Mutating a minibinder against a DUF4433 domain-containing protein

The target, from a DUF4433 domain-containing protein of Pseudomonadota: GRGVQQRSNDEIVILVSSLYRVEQLGLPFVFTNAHAYPDWTDYYSDLASLHQIDWAILQRRDFKRDPDDPRKMERYQAEALIHGYLLITGLLGIMCYTDTTKERIEQDIAARGLALPVHARPRWYFQ

The starting 64-residue minibinder: MKFLRARKLPNKPGYFEIALRKKALREIIENQEKQPITEEAVKNSELSDEQKRKIEKFFEKVFQ

A model of the two together, with the target as the first chain:
């Protein structure tokens, strides 16, 4: 389940990139206006279609169910699908929950000669 | 056909995020030349066979 929030959060890291970076790397992708599972979800491959995403709900972090809007939670789960794989050098950054985890990841990155920003961002996580 | 699934776009248009366990990230960093970020590394990234076929057909129409 989704029980212990703070300790569960610290086990998870969030890798960040952009579809603009993916396009620059020449990788095929699609993105969706909701979770990919429902039959009603639409798929796009043109970045001009990004307006089809419900940015207002994402920006407000508005994941509370609304009886008058039964598809709201699925729209909050809009996602991107990248064909094949992404190398770590295709990332723009890493988010983590605690400064301790940030420091450990930074050590691991430096040991491999990588230059990738790492940020502790607790508010990115479910409280 | 395999897909790397980024389950949620962040609140910046065009940006996406992929959630991994710390152990999976460490393995990727330690083996970066040979272990790309894949569907298997992404936490809770499971699609049904039917959904994978739908996505695959869409890719074929757009990129093949």
């Amino acid at each position: 389940g989704r029980g212990v929030q703070q300790r569960s959060n610290d086990e998870i890291v969030i890798l960040v990139s952009s579809l603009y970076r993916v396009e620059q790397l020449g990788l095929p992708f699609v993105f969706t206006n909701a979770h990919a599972y429902p039959d009603w979800t639409d798929y796009y491959s043109d970045l001009a279609s990004l307006h089809q995403i419900d940015w207002a709900i994402l920006q407000r972090r508005d994941f509370k169910r609304d009886p008058d809007d039964p598809r709201k939670m699925e729209r909050y789960q809009a996602e991107a699908l990248i064909h094949g794989y992404l190398l770590i050098t295709g990332l723009l950054g890493i988010m983590c929950y605690t400064d301790t985890t940030k420091e450990r990841i930074e050590q691991d990155i430096a040991a491999r000669g990588l230059a990738l920003p790492v940020h502790a961002r607790p508010r990115w996580y479910f409280q | 056909m395999k897909f790397l699934r980024a389950r949620k776009l962040p609140n910046k248009p065009g940006y996406f995020e992929i959630a991994l366990r710390k152990k999976a990230l460490r393995e990727i960093i330690e083996n970066q030349e040979k272990q790309p970020i894949t569907e298997e590394a992404v936490k809770n990234s499971e699609l049904s066979d039917e959904q994978k076929r739908k996505i695959e057909k869409f890719f074929e129409k757009v990129f093949q």

The binder's first strand pairs with the target's backbone around Ala80 and Ile82, and its second with the stretch from Val13 to Ser17. Its first helix lies against target Ile105 and Asp108, and its second covers target Val30, Tyr43 and Leu81. All structures and binding effects here are computed, not measured.

If we introduce Ile18Ser/Ile37Leu, should we expect the binder to improve?

Result: No, expect a decline from the start, which remains the running best. Ser18 keeps the backbone hydrogen bond to target Leu15, while Leu37 retains its loop contacts and adds target Leu87. A polar side chain near target Leu15 may be the cost, but the mutations are not separated.

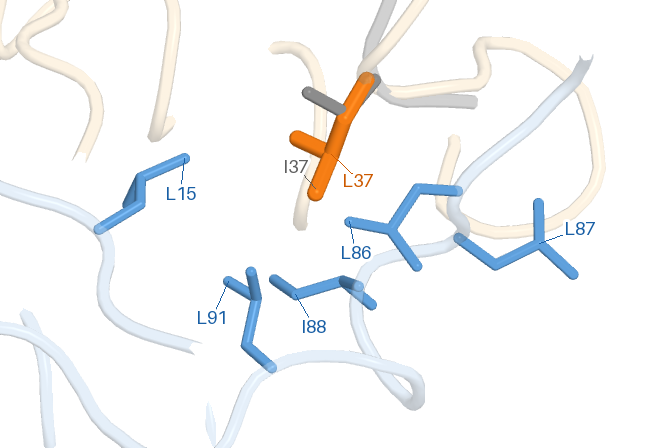
Ile37Leu, with the old side chain gray, the new one orange, and target residues including Leu15, Leu86 and Leu87 blue. In every panel, a dashed line is a polar contact in that particular model; the text goes by what most predictions agree on, which may be fewer bonds.

Could you help me understand how Gly14Asp/Phe58Glu affects recognition of the target?

Result: Predicted recognition suffers greatly. Loop residue Asp14 adds a hydrogen bond to target Ser18 and touches Tyr20, but Glu58, in the second helix, loses phenylalanine's contacts with target Val30, Tyr43 and Tyr44. Charge probably suits that hydrophobic patch poorly, though losing the flexible glycine could also matter.

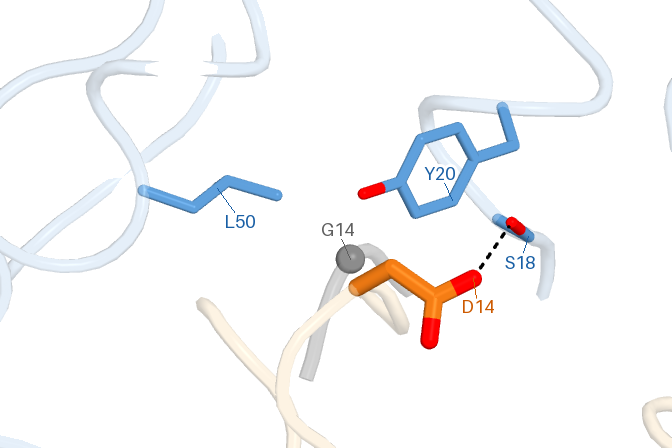
Gly14Asp with target Ser18, Tyr20 and Leu50.

Can you tell me if Phe63Leu compromises binding?

Result: No, predicted binding is intact. Near the end of the second helix, leucine keeps target Pro28 but gives up Phe29 and Ser45, suggesting that those contacts are dispensable.

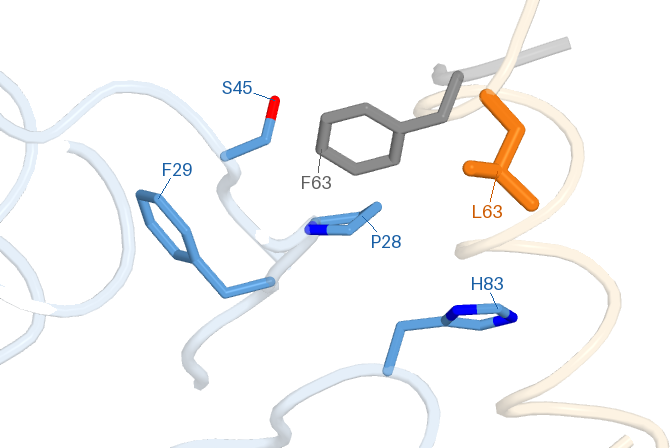
Phe63Leu with target Pro28, Phe29 and Ser45.

Is it true, as my colleague thinks, that Arg7Lys binds more poorly than the running best?

Result: No, modelled binding is comparable. Both side chains are positive, and from this first-strand position either only grazes target Ala78 and Glu79.

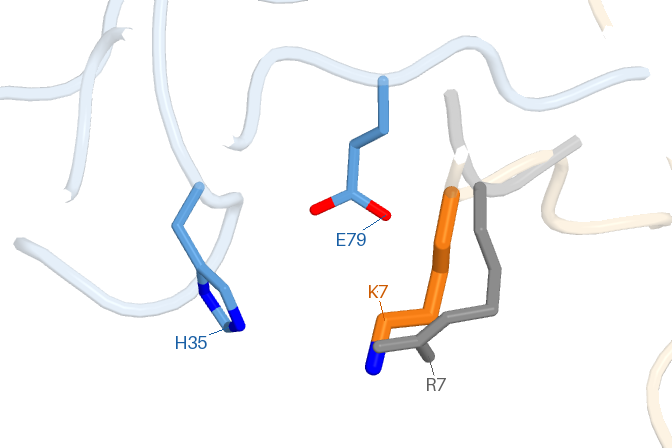
Arg7Lys with target His35 and Glu79.

Should we expect an improvement from Phe16Glu?

Result: No, expect a steep decline. From the second strand, Phe16 nestles among target Leu19, Val22, Ile82 and Leu86. With glutamate, the binder cannot be placed reliably, plausibly because burying a charge among these hydrophobic residues is costly.

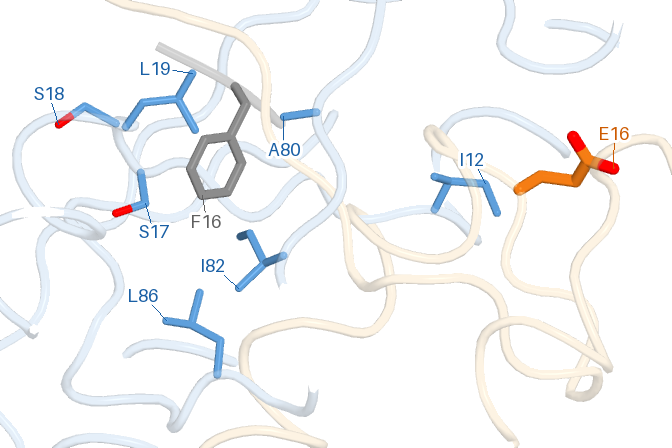
Phe16Glu, laid onto the earlier design's pose, with target Leu19, Ile82 and Leu86.

What does Phe3Val do to recognition of the target?

Result: Predicted recognition looks essentially the same. Phe3, on the first strand, only skims target Ile82, His83 and Gly84, while valine rests against target Leu81. The ring appears to contribute little.

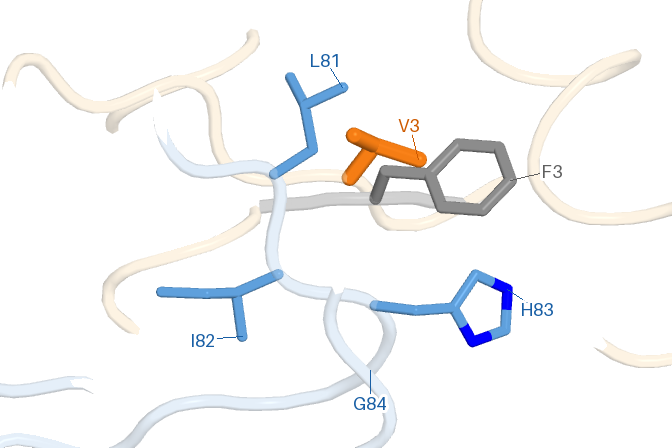
Phe3Val with target Leu81, Ile82 and His83.

Does Tyr15Ile/Ile37Val compromise binding?

Result: Yes, binding is predicted to weaken. Second-strand Ile15 keeps target Ser18 but loses Leu92. Val37 keeps its backbone bond and its contact with target Leu15, but no longer packs against target Leu86 and Leu91. Either loss of hydrophobic contact could be responsible.

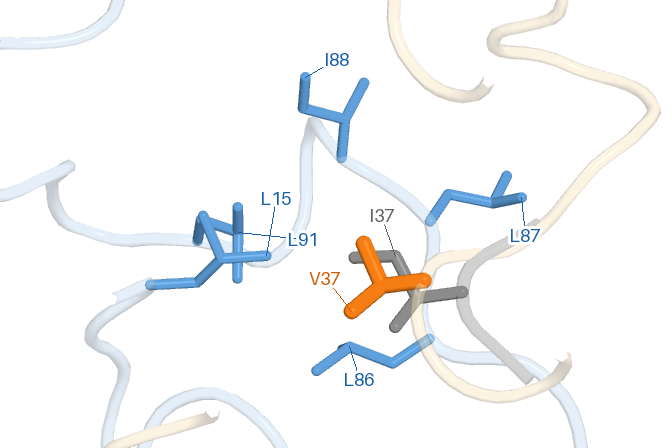
Ile37Val with target Leu15, Leu86 and Leu91.

Is my colleague right that Ile18Leu binds more poorly than the running best?

Result: No, it is predicted to bind more strongly, and becomes the running best. Both residues make the same backbone bond from the second strand to target Leu15, so the local contacts do not explain the gain. Elsewhere, binder Lys8 picks up target Phe31, Ile53 and Glu79, while its neighbours lose some contacts.

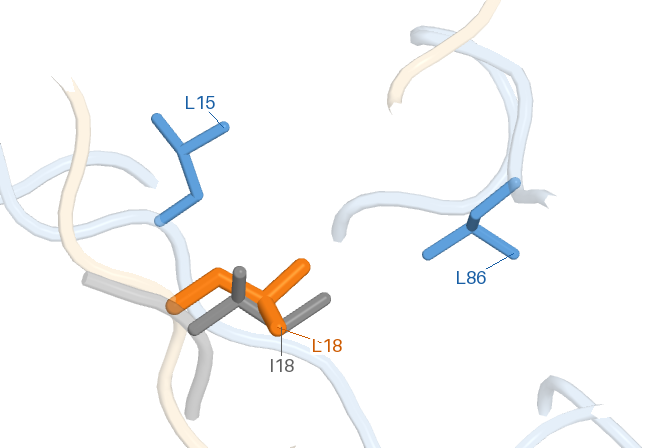
Ile18Leu with target Leu15 and Leu86.

If we add Glu17Leu, should the binder improve?

Result: No, expect a decline. This second-strand position keeps target Ile14 and adds Val16, while binder Ile28 and Ile29 lose packing against target Ile88 and Arg112, respectively. Those distant losses may outweigh the added contact, though their cause is unclear.

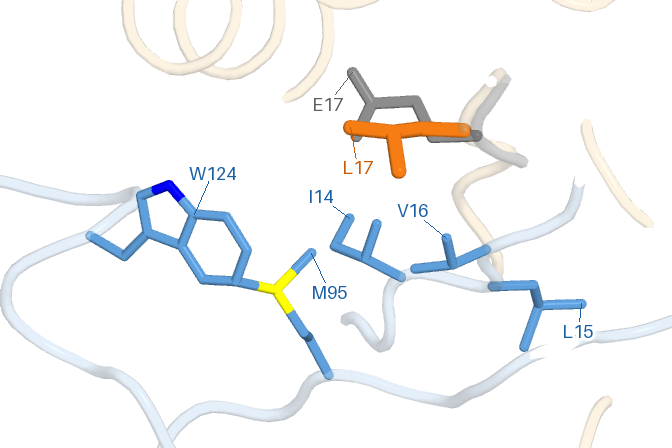
Glu17Leu with target Ile14, Leu15 and Val16.

How does Leu4Ile/Lys8Phe affect recognition of the target?

Result: Predicted recognition improves, and both first-strand mutations are carried forward. Ile4 keeps the backbone bond to target Ile82 and shifts its packing from Ile82 and Tyr85 to Tyr85 and Leu86. Phe8 gives up lysine's hydrogen bonds to the target backbone, stays among target Phe31, Ile53 and Trp55, and also reaches Leu19, Leu50 and Ala80. A ring plausibly fills this hydrophobic pocket better, but neither mutation is tested alone.

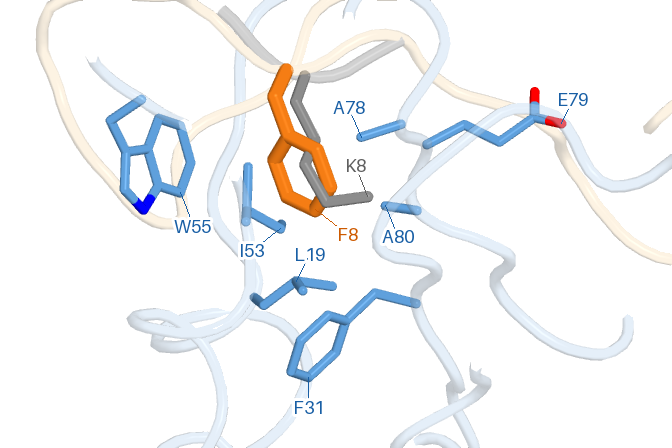
Lys8Phe with target Leu19, Phe31, Ile53 and Trp55.

Can you tell me whether Gln51Leu compromises binding?

Result: No, computed binding is about the same. In the second helix, leucine keeps target Tyr37 and adds Ala36 without evident benefit, so Gln51 stays.

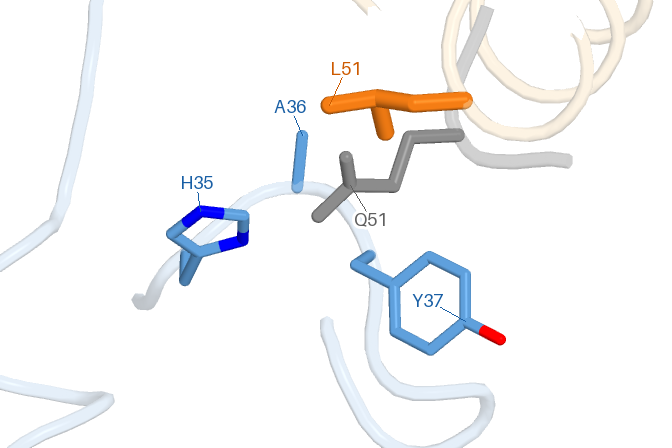
Gln51Leu with target His35, Ala36 and Tyr37.

Does Phe58Tyr bind more poorly than the running best, as my colleague suspects?

Result: No, predicted binding is comparable. Tyrosine keeps target Tyr43 but loses Val30 and Tyr44, apparently at little cost.

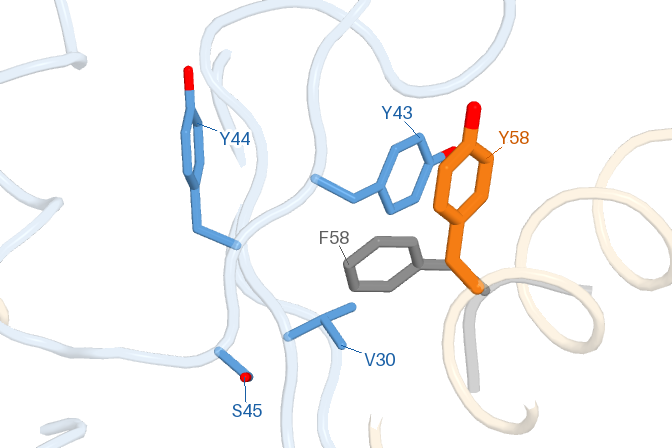
Phe58Tyr with target Val30, Tyr43 and Tyr44.

Would introducing Lys43Arg improve the binder?

Result: No, expect no meaningful change. Either long, positive side chain reaches from this binder loop to lie against target Ile12.

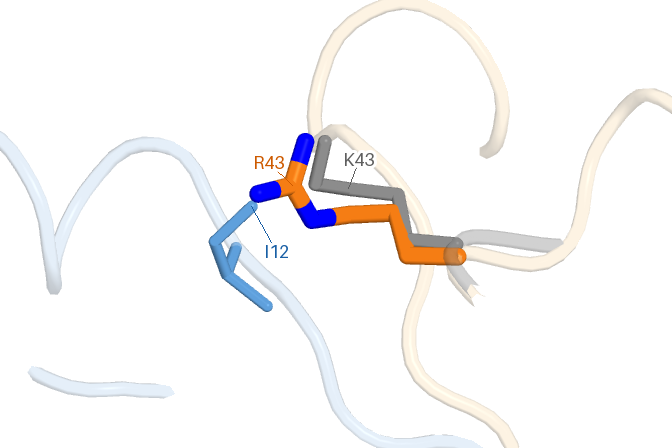
Lys43Arg with target Ile12.

Could you explain the effect of Phe58Ala on recognition?

Result: Modelled recognition improves, making this design the running best. Alanine still touches target Val30 and Tyr43 but loses Tyr44, while binder Glu50 and Gln51 gain target Tyr37 and His35, respectively. A small, nonpolar side chain may let the second helix settle better than a bulky ring or a charged glutamate does.

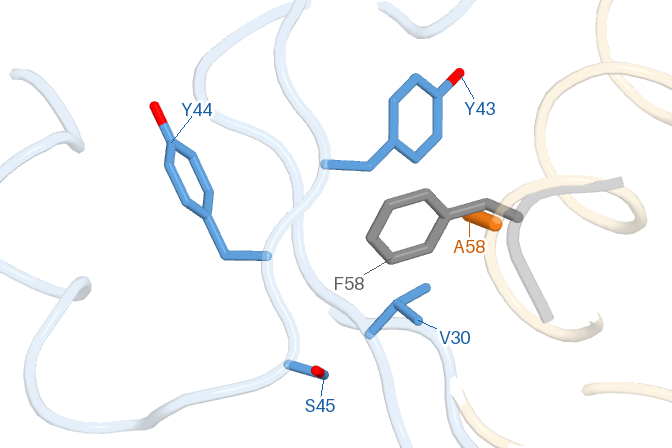
Phe58Ala with target Val30, Tyr43 and Tyr44.

Is binding compromised by Tyr15Trp?

Result: No, it is predicted to hold steady. Tryptophan keeps target Ser18 and Leu92 and trades Tyr20 for Val16, so either aromatic residue seems to serve. Tyr15 stays.

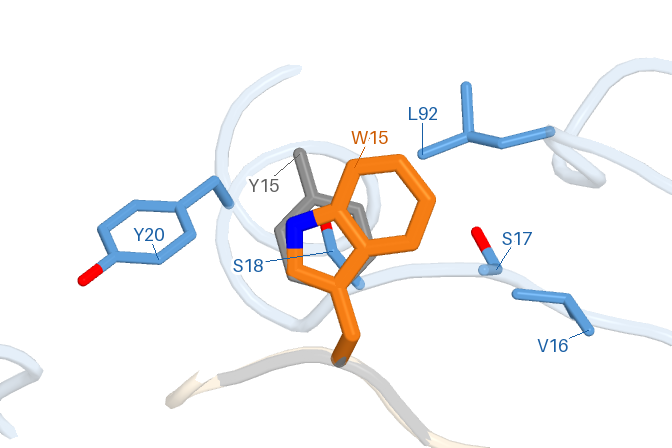
Tyr15Trp with target Val16, Ser18, Tyr20 and Leu92.

My colleague thinks Arg21Tyr binds more poorly than the running best. Do you agree?

Result: No, computed binding is comparable. At the end of the second strand, arginine only brushes the target, whereas tyrosine leans on target Ile12, seemingly too small a gain to matter.

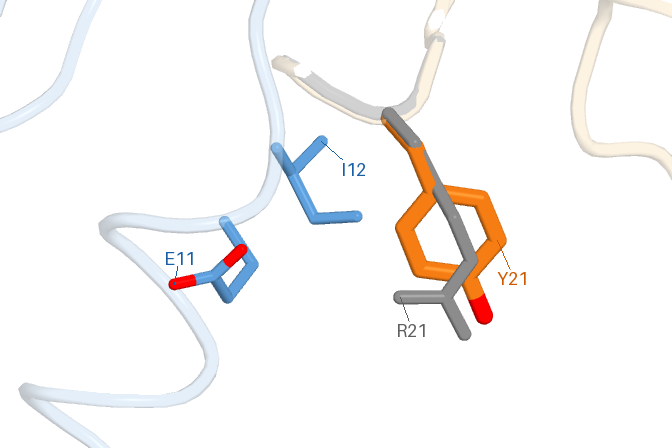
Arg21Tyr with target Glu11 and Ile12.

If we introduce Ile4Leu/Ile55Ser, should we expect an improvement?

Result: No, expect a decline. Leu4 keeps its backbone bond and target Leu86 but loses Tyr85. In the second helix, Ser55 gives up isoleucine's packing against target Ala36 and Leu81. Losing that hydrophobic contact is a plausible cause, although position 4 may share the blame.

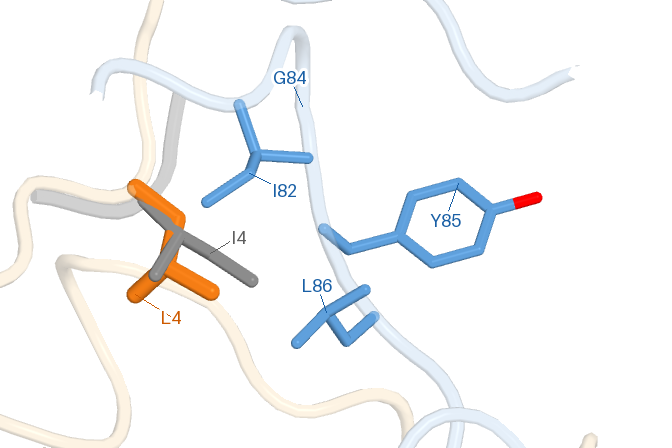
Ile4Leu with target Ile82, Tyr85 and Leu86.

How well does the binder recognise the target with Leu18Asp?

Result: Predicted recognition suffers severely. The backbone bond to target Leu15 survives, but binder Leu25 loses that same leucine, and binder Glu33 and Lys43 also lose contacts. A charge probably disturbs these hydrophobic surroundings, consistent with the decline of the design carrying Ser18.

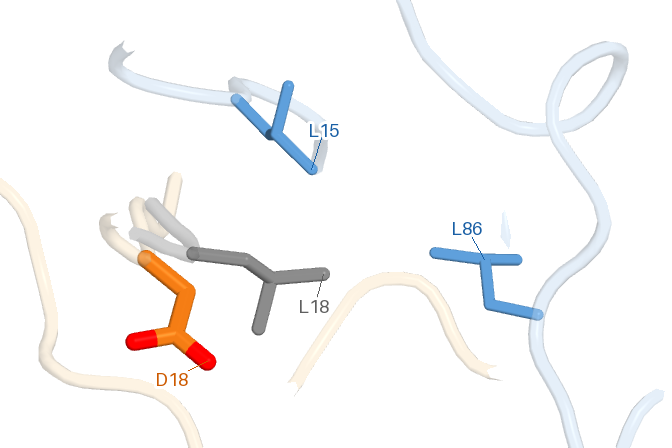
Leu18Asp with target Leu15 and Leu86.

Can you tell me if Glu50Val compromises binding?

Result: No, predicted binding is essentially unchanged. Either side chain meets target Tyr37 from the second helix, so the charge seems unimportant. Glu50 stays.

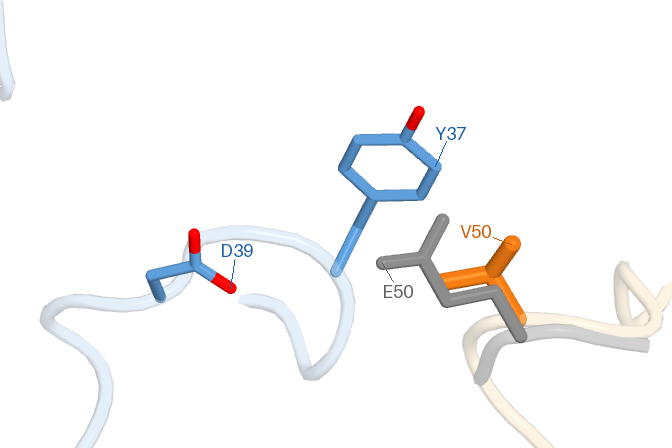
Glu50Val with target Tyr37 and Asp39.

The best design overall carries Leu4Ile/Lys8Phe/Ile18Leu/Phe58Ala and is predicted to bind far better than the start: MKFIRARFLPNKPGYFELALRKKALREIIENQEKQPITEEAVKNSELSDEQKRKIEKAFEKVFQ

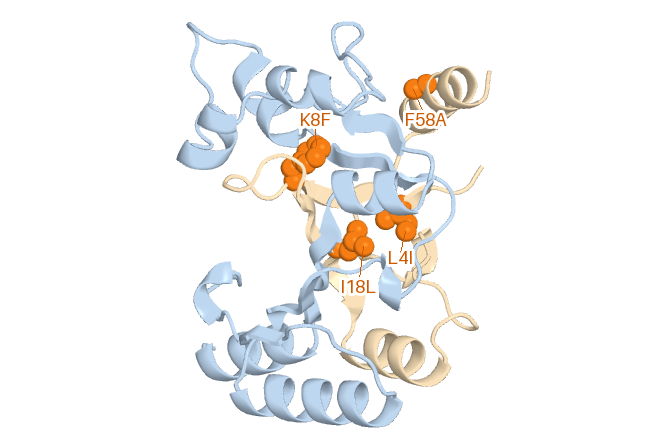
The final complex, with the target pale blue, the binder pale orange and the side chains that differ from the start as orange spheres.

What does this target want from a binder? The predictions favor strands that pair with its backbone and set hydrophobic side chains into its nonpolar patches. On the binder, the clearest preferences are Phe16 among target Leu19, Val22, Ile82 and Leu86, leucine at 18 beside target Leu15, and a small alanine at 58 against target Val30 and Tyr43. Paired mutations suggest, less firmly, phenylalanine at 8 for the pocket around target Phe31 and Trp55, an aromatic residue at 15, and isoleucine at 4, 37 and 55.

Binder positions 3, 7, 21, 43, 50, 51 and 63 tolerate the substitutions tried. The predictions favor keeping Glu17 over leucine, and avoiding acidic residues at 16 and 18 and probably at 58. Asp14, Ser18 and Ser55 are also suspect, though each appears only alongside another mutation. Extra bulk or an added contact does not by itself improve predicted binding.